The target is a protein from Chloroflexota that contains a pyridoxamine 5'-phosphate oxidase N-terminal domain. Its binding site lies mainly across β-strands, with loops and helices at the margins, and mixes nonpolar surface with polar and charged side chains.

Target sequence: MYRIDEALQEFVESGVAVIVGTADAAGRPHVRLGWGPRVHPSRTRVSFFLEAERAPVPLGDIAATGQVAVTCSDPITYRSVQLKGRGHAVPEITAEDEAWVARHRAAFIAAVAIVGDPPHAARNRWIEGALVRVDFDVERAFNQTPGPGAGGPL

The starting design was a helical minibinder of 64 residues: NLLLFLLLATVSIFSKITRKSAIEFAKDQPDNLSFGEIEDLMDEFVQKESEELGASFDESDVFN

Predicted complex (target, then binder):
Amino acid sequence: MYRIDEALQEFVESGVAVIVGTADAAGRPHVRLGWGPRVHPSRTRVSFFLEAERAPVPLGDIAATGQVAVTCSDPITYRSVQLKGRGHAVPEITAEDEAWVARHRAAFIAAVAIVGDPPHAARNRWIEGALVRVDFDVERAFNQTPGPGAGGPL
Amino acid sequence: NLLLFLLLATVSIFSKITRKSAIEFAKDQPDNLSFGEIEDLMDEFVQKESEELGASFDESDVFN
Repeated sequence: MYRIDEALQEFVESGVAVIVGTADAAGRPHVRLGWGPRVHPSRTRVSFFLEAERAPVPLGDIAATGQVAVTCSDPITYRSVQLKGRGHAVPEITAEDEAWVARHRAAFIAAVAIVGDPPHAARNRWIEGALVRVDFDVERAFNQTPGPGAGGPL
Repeated sequence: NLLLFLLLATVSIFSKITRKSAIEFAKDQPDNLSFGEIEDLMDEFVQKESEELGASFDESDVFN
């Protein structure tokens, strides 16, 4: 079990890009954008959210294998951290969950606007769709910031 | 730019996918993509690489 300290929590919960990787029992990979990552009070469990309509296959993978890999990557600095572990979907979400996702989406959109051409956030209309929460126990964490330490344990 | 950034972040998840292949995939894509279009391209990229290179989710190691 990996314990997330305060500094890492601050990074994970910032306006980072969240890339969720899953694989089925045969090892076939799938990827989706994740939203609203949040570190639990234990500091060993993390929630993230997927758009239910766009993620039936990754949700099926999680149901079958429990395997998740979550990369948090800052579009401004390219600092990147990957969290790996086992988790499960939690289909019932609260108004607080929805507000947390909205906060993250706004922060991510703002970060993208800082570093690039005009933002594309207005084109993502399915963001308004139903969400599914995934909770996972963090087993391992890796530095994925491009450079000499990429891929090493955090 | 955004698509390439997200593809490079995706590369680290799967053991046999390379930064070079992400760069090549991104340069043929249009500008002005929505997040949904980007998300679909990210998965298409991963599916294509999985079929061609045997890419897999590696629980024990981030890289081969």

All structures and binding effects described here came from computation, not experiment. Each mutant was made from the working design, the best one so far, and compared with it. Substitutions always refer to the binder, and because they came in groups, their individual effects can only be inferred.

The first mutant, F5->H, I13->L and R19->Y, left predicted affinity essentially unchanged. In helix 1, H5 gave up phenylalanine's packing on target A17 and D74 but hydrogen-bonded to S73. L13 still covered target I19 and G21, and position 19 in helix 2 remained peripheral. These modest exchanges may have balanced out, and the starting design was kept.

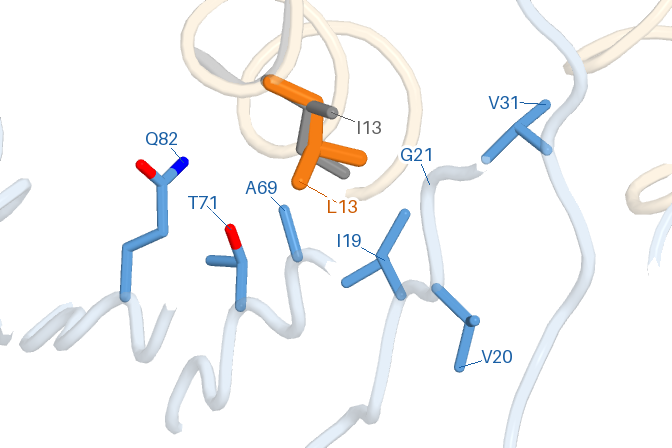
I13->L near target I19, G21, A69 and Q82, with the old side chain gray, the new one orange and target residues blue. Dashes in these pictures mark polar contacts in a single prediction; some don't hold up in repeat predictions, and the text doesn't count them.

With N32->D, E39->Y and V62->Y, predicted affinity decreased. E39, in helix 3, had formed a salt bridge with target R54 and a hydrogen bond to the backbone of target L33. Tyrosine lost both, and its new bonds to target W35 and E51 apparently did not compensate. Y62 in helix 4 also left target F142, while loop residue D32 settled against target H120.

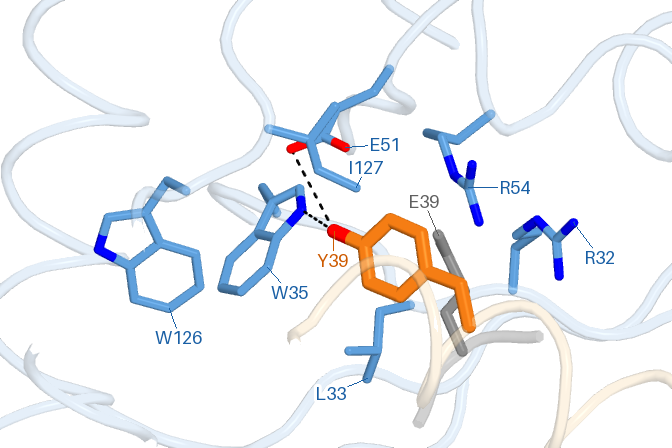
E39->Y among target R32, L33, W35, E51 and R54.

The combination S12->Y, N32->D and S34->E lowered predicted affinity. In helix 1, Y12 preserved serine's backbone hydrogen bond to target Q82 and its packing on Q144, and loop positions 32 and 34 only grazed the target before and after. The contacts did not explain the loss.

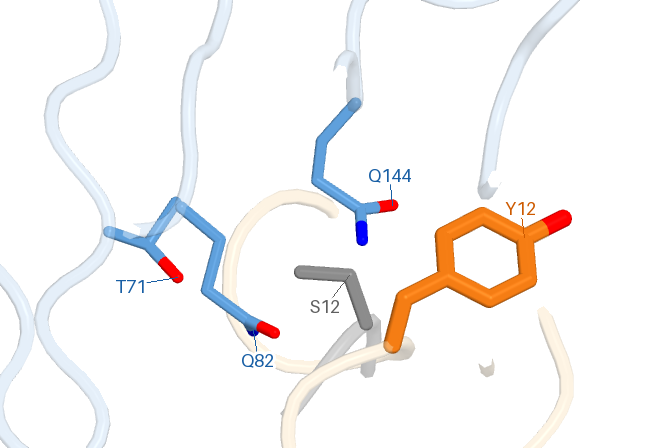
S12->Y beside target T71, Q82 and Q144.

Introducing M42->R, Q47->R and D61->S decreased predicted affinity sharply. In helix 3, M42 had rested on target I19, V31 and L33, a nonpolar patch ill suited to a charged group, and arginine scarcely reached it. R47 lost glutamine's hydrogen bond to the backbone of target P29, and the helix lost its bonds to target R54. A new bond from S61 in helix 4 to target Q144 was evidently not enough.

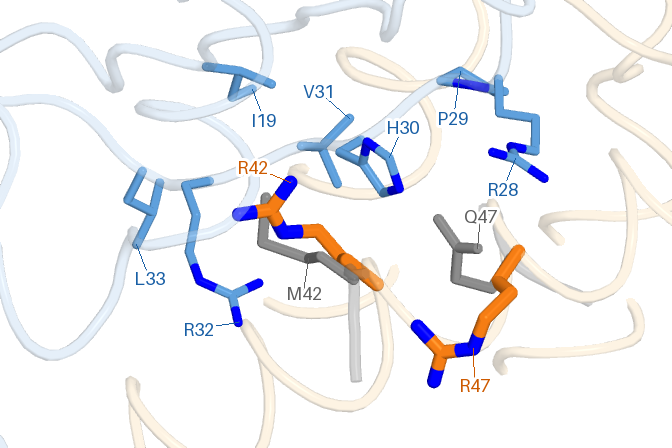
M42->R and Q47->R with target I19, P29, V31 and L33.

For L6->K, D40->N and V46->A, predicted affinity fell steeply. The binder shifted, and position 6 in helix 1 left the hydrophobic target residues I19 and L33 to hydrogen-bond with the backbone of P75. In helix 3, N40 replaced a salt bridge to target R54 with neutral hydrogen bonds, and the small A46 lost most of valine's packing on target P29 and V31.

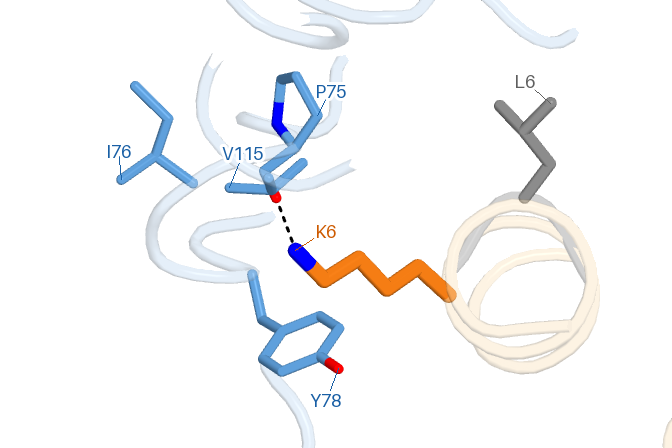
L6->K near target P75 and Y78, with the old binder superimposed on the new pose.

The mutant carrying A9->K, D43->E and F57->Y showed an increase in predicted affinity. K9 in helix 1 kept alanine's contact with target I19 and was long enough to hydrogen-bond to S80. In helix 3, E43 retained the bond to the backbone of target V31 and now packed on H30. Loop residue Y57 stayed on target A23, Q67 and A69 and gained a backbone hydrogen bond with G27. Adding polar bonds while retaining much of the packing probably helped, and all three substitutions entered the working design.

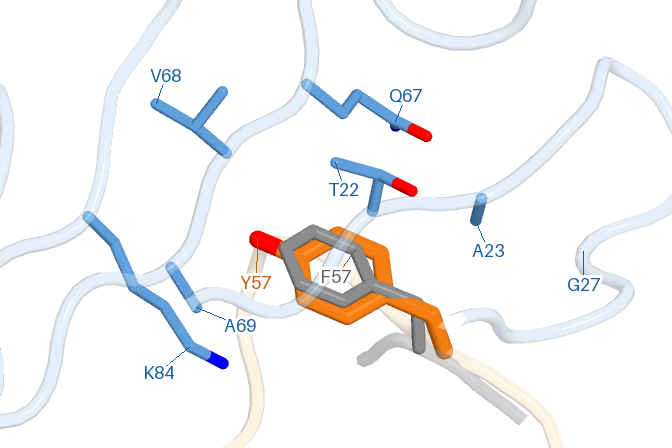
F57->Y with target A23, G27, Q67, A69 and K84.

A large decrease in predicted affinity followed S12->A, F14->P and E59->L. Alanine lost the hydrogen bonds to target Q82, and proline, in the loop after helix 1, lost the aromatic ring's packing on target G21 and P29. In helix 4, leucine could not replace the salt bridge from E59 to target R86. The binder shifted, and its Y57 came away from target A23, Q67 and A69.

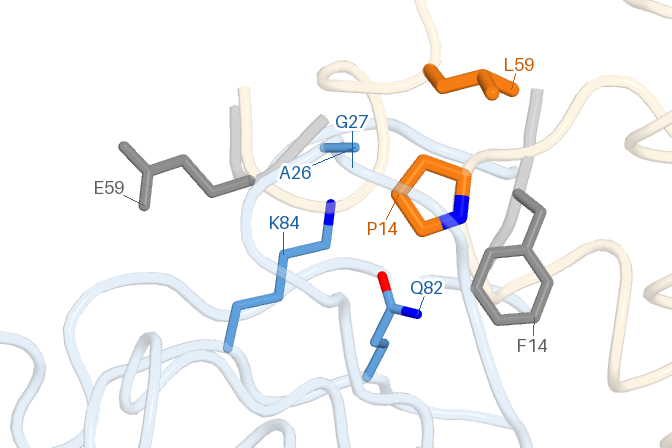
E59->L and F14->P with target A26, G27, Q82 and K84, the old binder overlaid on the new pose.

When I13->V, F35->L and Q47->Y were combined, predicted affinity decreased. The shorter V13 lost its packing on target I19, and Y47 lost the hydrogen bonds to target R28 and P29. L35 in helix 3 remained in a hydrophobic setting against target F108 and W126, so the other two substitutions were the likelier causes.

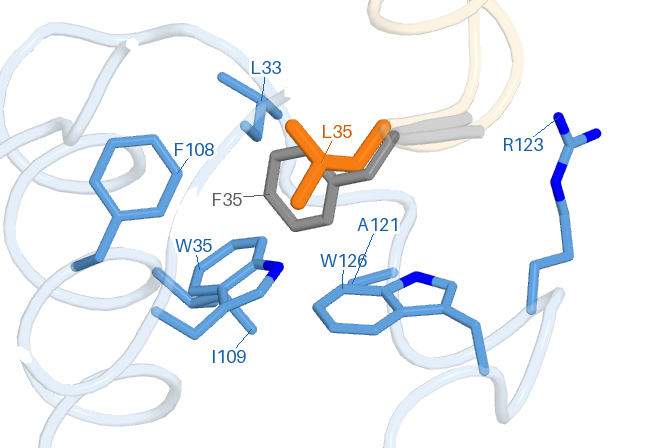
F35->L among target L33, W35, F108 and W126.

K9->E, E51->A and D61->S made little difference to predicted affinity, and were not kept. Despite the reversed charge, E9 still packed on target I19 and bonded to S80, suggesting that reach and hydrogen bonding mattered more than charge here. A51 in helix 3 gave up a salt bridge to target R28, while S61 preserved a backbone bond to target K84.

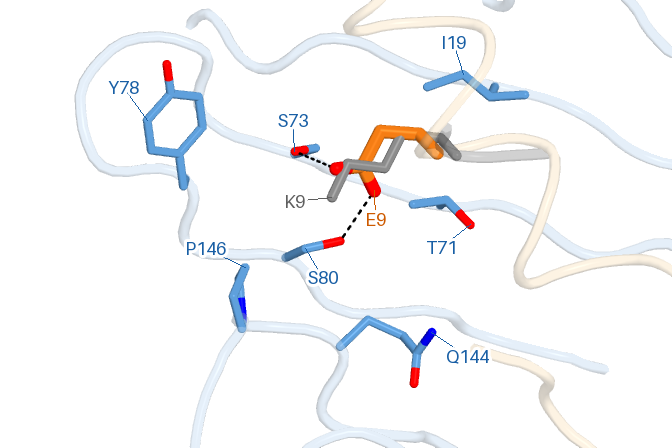
K9->E beside target I19, T71, S73 and S80.

The substitutions L6->K, F14->Q and A55->W greatly decreased predicted affinity. Lysine again abandoned target I19 and L33 as the binder shifted, and Q14 lost the packing on target G21 and P29. Loop residue W55, like alanine, only brushed target P29. The recurring displacement suggested that L6 helped seat helix 1.

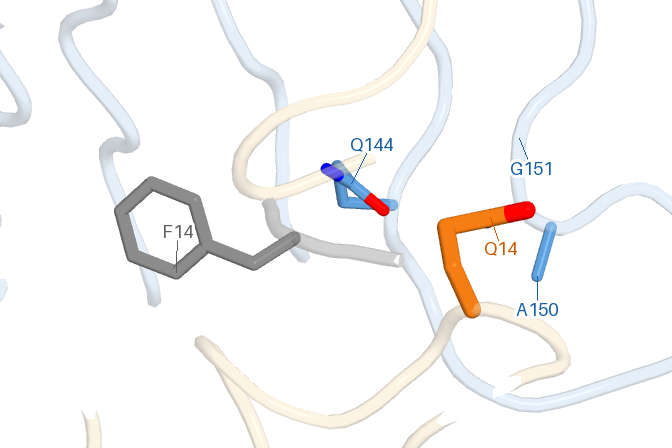
F14->Q near target Q144, A150 and G151, with the old binder superimposed on the new pose.

With F14->L, N32->S and G36->F, predicted affinity dropped substantially. L14 kept target P29 but no longer reached G21. S32 gained a hydrogen bond to target R123, and F36 in helix 3 kept glycine's backbone bond to target R54 while packing on R54 and I127. Helix 4, however, lost contacts with target K84 and F142, so the added bulk may have disturbed the fit elsewhere.

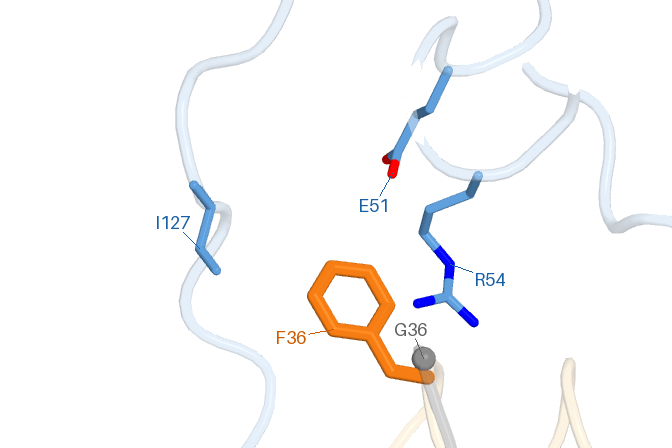
G36->F beside target E51, R54 and I127.

Combining E39->F, A55->L and D58->N produced a large decrease in predicted affinity. F39 packed on target L33 and W35, but its nonpolar ring could supply neither the salt bridge to R54 nor the bond to the L33 backbone. In the loop before helix 4, neither L55 nor N58 held a stable contact, and a backbone bond from position 58 to target K84 was lost.

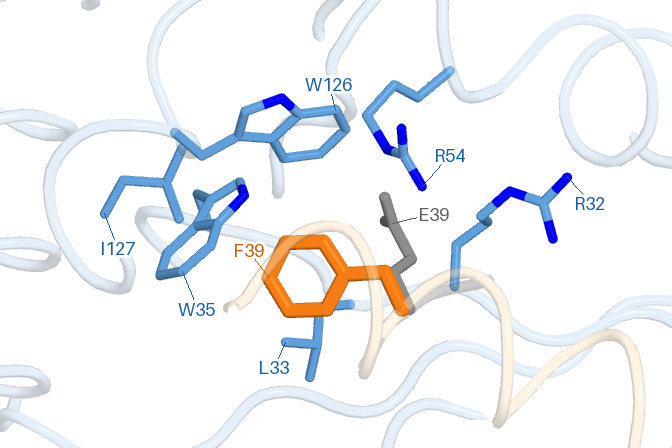
E39->F among target R32, L33, W35 and R54.

After I13->M, E39->D and D61->Q, predicted affinity stayed about level. Aspartate reproduced glutamate's bonds to target R54 and L33, suggesting that the carboxylate mattered more than chain length. M13 spread over target I19, V20, G21 and A69, and Q61 kept the backbone bond to target K84. The working design was unchanged.

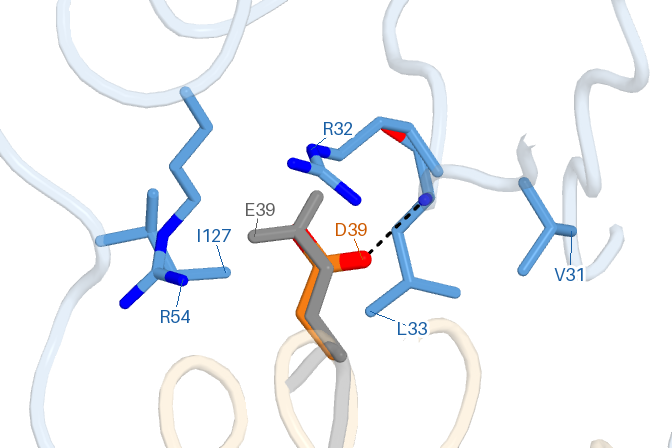
E39->D beside target R32, L33 and R54.

The mutant with K9->P, E43->D and Y57->F had decreased predicted affinity. Proline, which tends to disrupt helices, could not make lysine's hydrogen bond to target S80. The other two substitutions restored the starting residues, removing the packing on target H30 and the backbone bond to G27. The loss could not be assigned to proline alone.

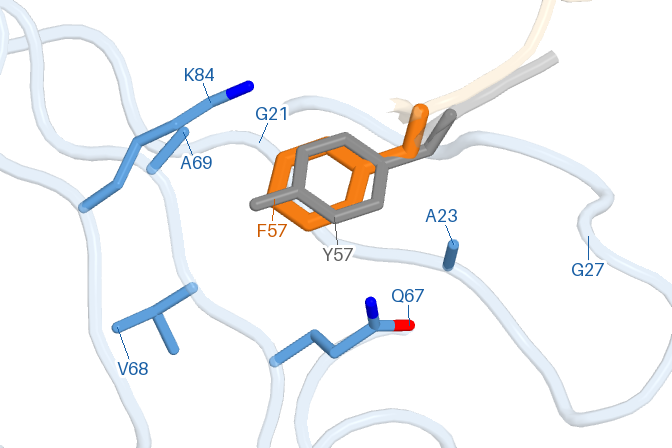
Y57->F with target A23, G27, Q67 and A69.

With F35->I, G36->N and V62->F, predicted affinity increased. I35 exchanged target F108 and I109 for L33 and W35 while keeping W126, and N36 added packing on target R54 to the existing backbone bond. Position 62 moved from the area of target F142 onto G21, T22, A23, Q67, V68 and A69, taking over surface from binder Y57. The small side chains in this patch plausibly left room for a flat ring. This mutant became the working design.

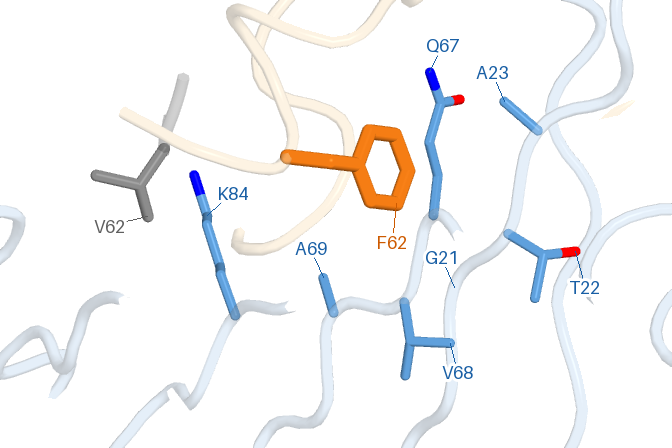
V62->F over target G21, T22, A23, Q67, V68 and A69, with the old binder overlaid on the new pose.

E37->D, E39->S and F63->M together decreased predicted affinity. D37 in helix 3 gained a salt bridge to target R123, but the neutral S39, though still hydrogen-bonded, lost those to target R32 and R54. In helix 4, M63 lay on target F142, away from the surface of Q67, G85, R86 and E139 that phenylalanine had covered.

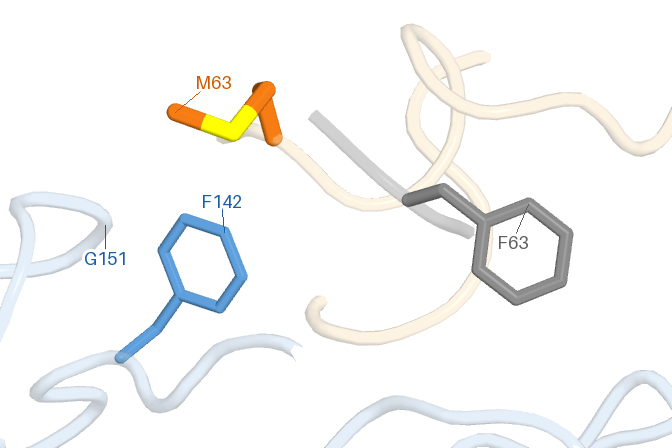
F63->M near target F142 and G151, with the old binder superimposed on the new pose.

For N32->Q, L33->N and F62->W, the decrease in predicted affinity was large. Q32 moved from target H120 to W126 and I127, and its loop neighbor N33 had no lasting contact. W62 covered the same patch as phenylalanine and added a backbone bond to target K84. Binder N1, F5 and F14 each lost a contact, but the local changes offered no clear reason for so large a loss.

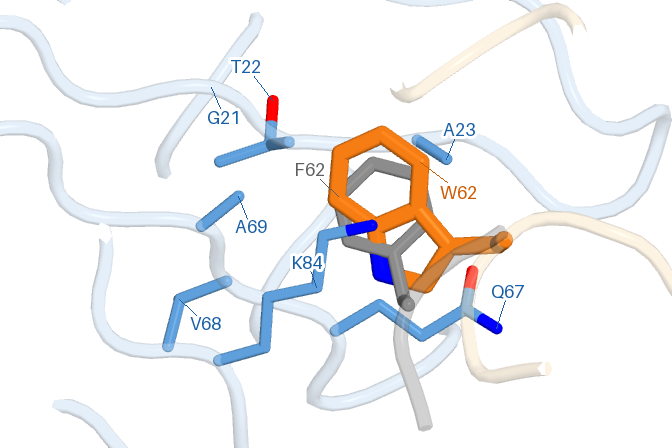
F62->W over target G21, A23, Q67, A69 and K84.

The substitutions E39->I, M42->L and Q47->L decreased predicted affinity markedly. Isoleucine kept the packing on target R32 and L33 but lost the salt bridges to R32 and R54. L42, though hydrophobic, hardly reached the patch methionine had covered, and L47 could not hydrogen-bond to the backbone of target P29.

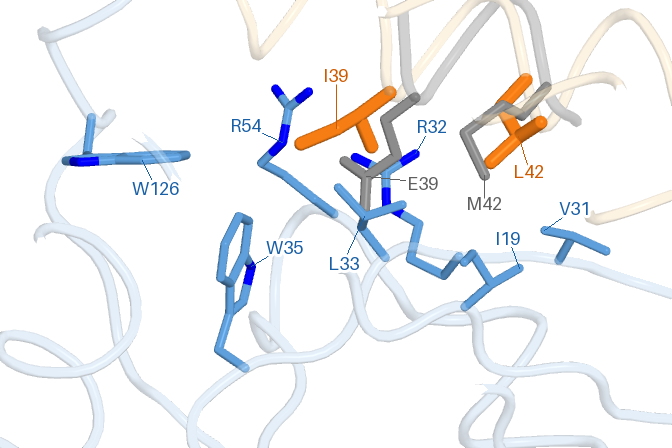
E39->I and M42->L with target I19, V31, R32, L33 and R54.

The best design overall therefore carried A9->K, F35->I, G36->N, D43->E, F57->Y and V62->F. Its modelled interface was of high confidence, and its predicted affinity was far above that of the starting design.

Final sequence: NLLLFLLLKTVSIFSKITRKSAIEFAKDQPDNLSINEIEDLMEEFVQKESEELGASYDESDFFN

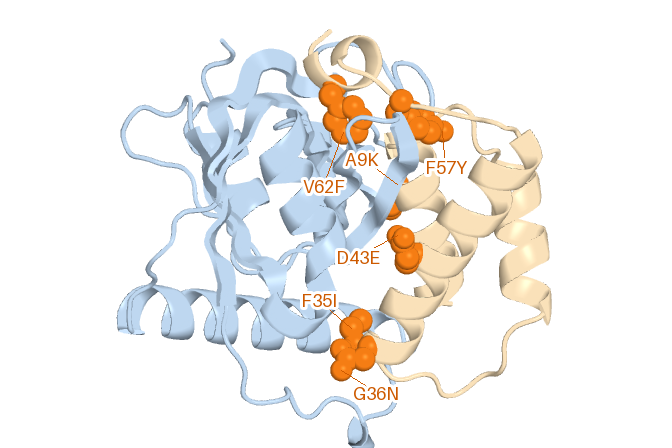
The final complex, with the target pale blue, the binder pale orange and side chains that differ from the start shown as orange spheres.

For this target, the predictions favored hydrophobic cover of its I19, V31 and L33, supplied by binder L6, M42 and isoleucine, leucine or methionine at position 13. They also favored phenylalanine at binder position 14, over target G21 and P29, and at 62, over the patch around target A23 and A69, with Y57 and F63 nearby and a hydrophobic residue at 35 against target W126.

The preferred polar groups on the binder were a carboxylate at position 39, backed by D40, facing target R32 and R54; a long hydrogen-bonding side chain at 9 for target S80; and E43 and Q47 for the target backbone at V31 and P29. Binder S12 and E59 were best left paired with target Q82 and R86. The changes to avoid, each seen only alongside others, were a positive charge at binder position 6 or 42, loss of the acid at 39, replacement of F14, M42, Q47 or N32, and greater bulk at 36 or 62 than the final design carried.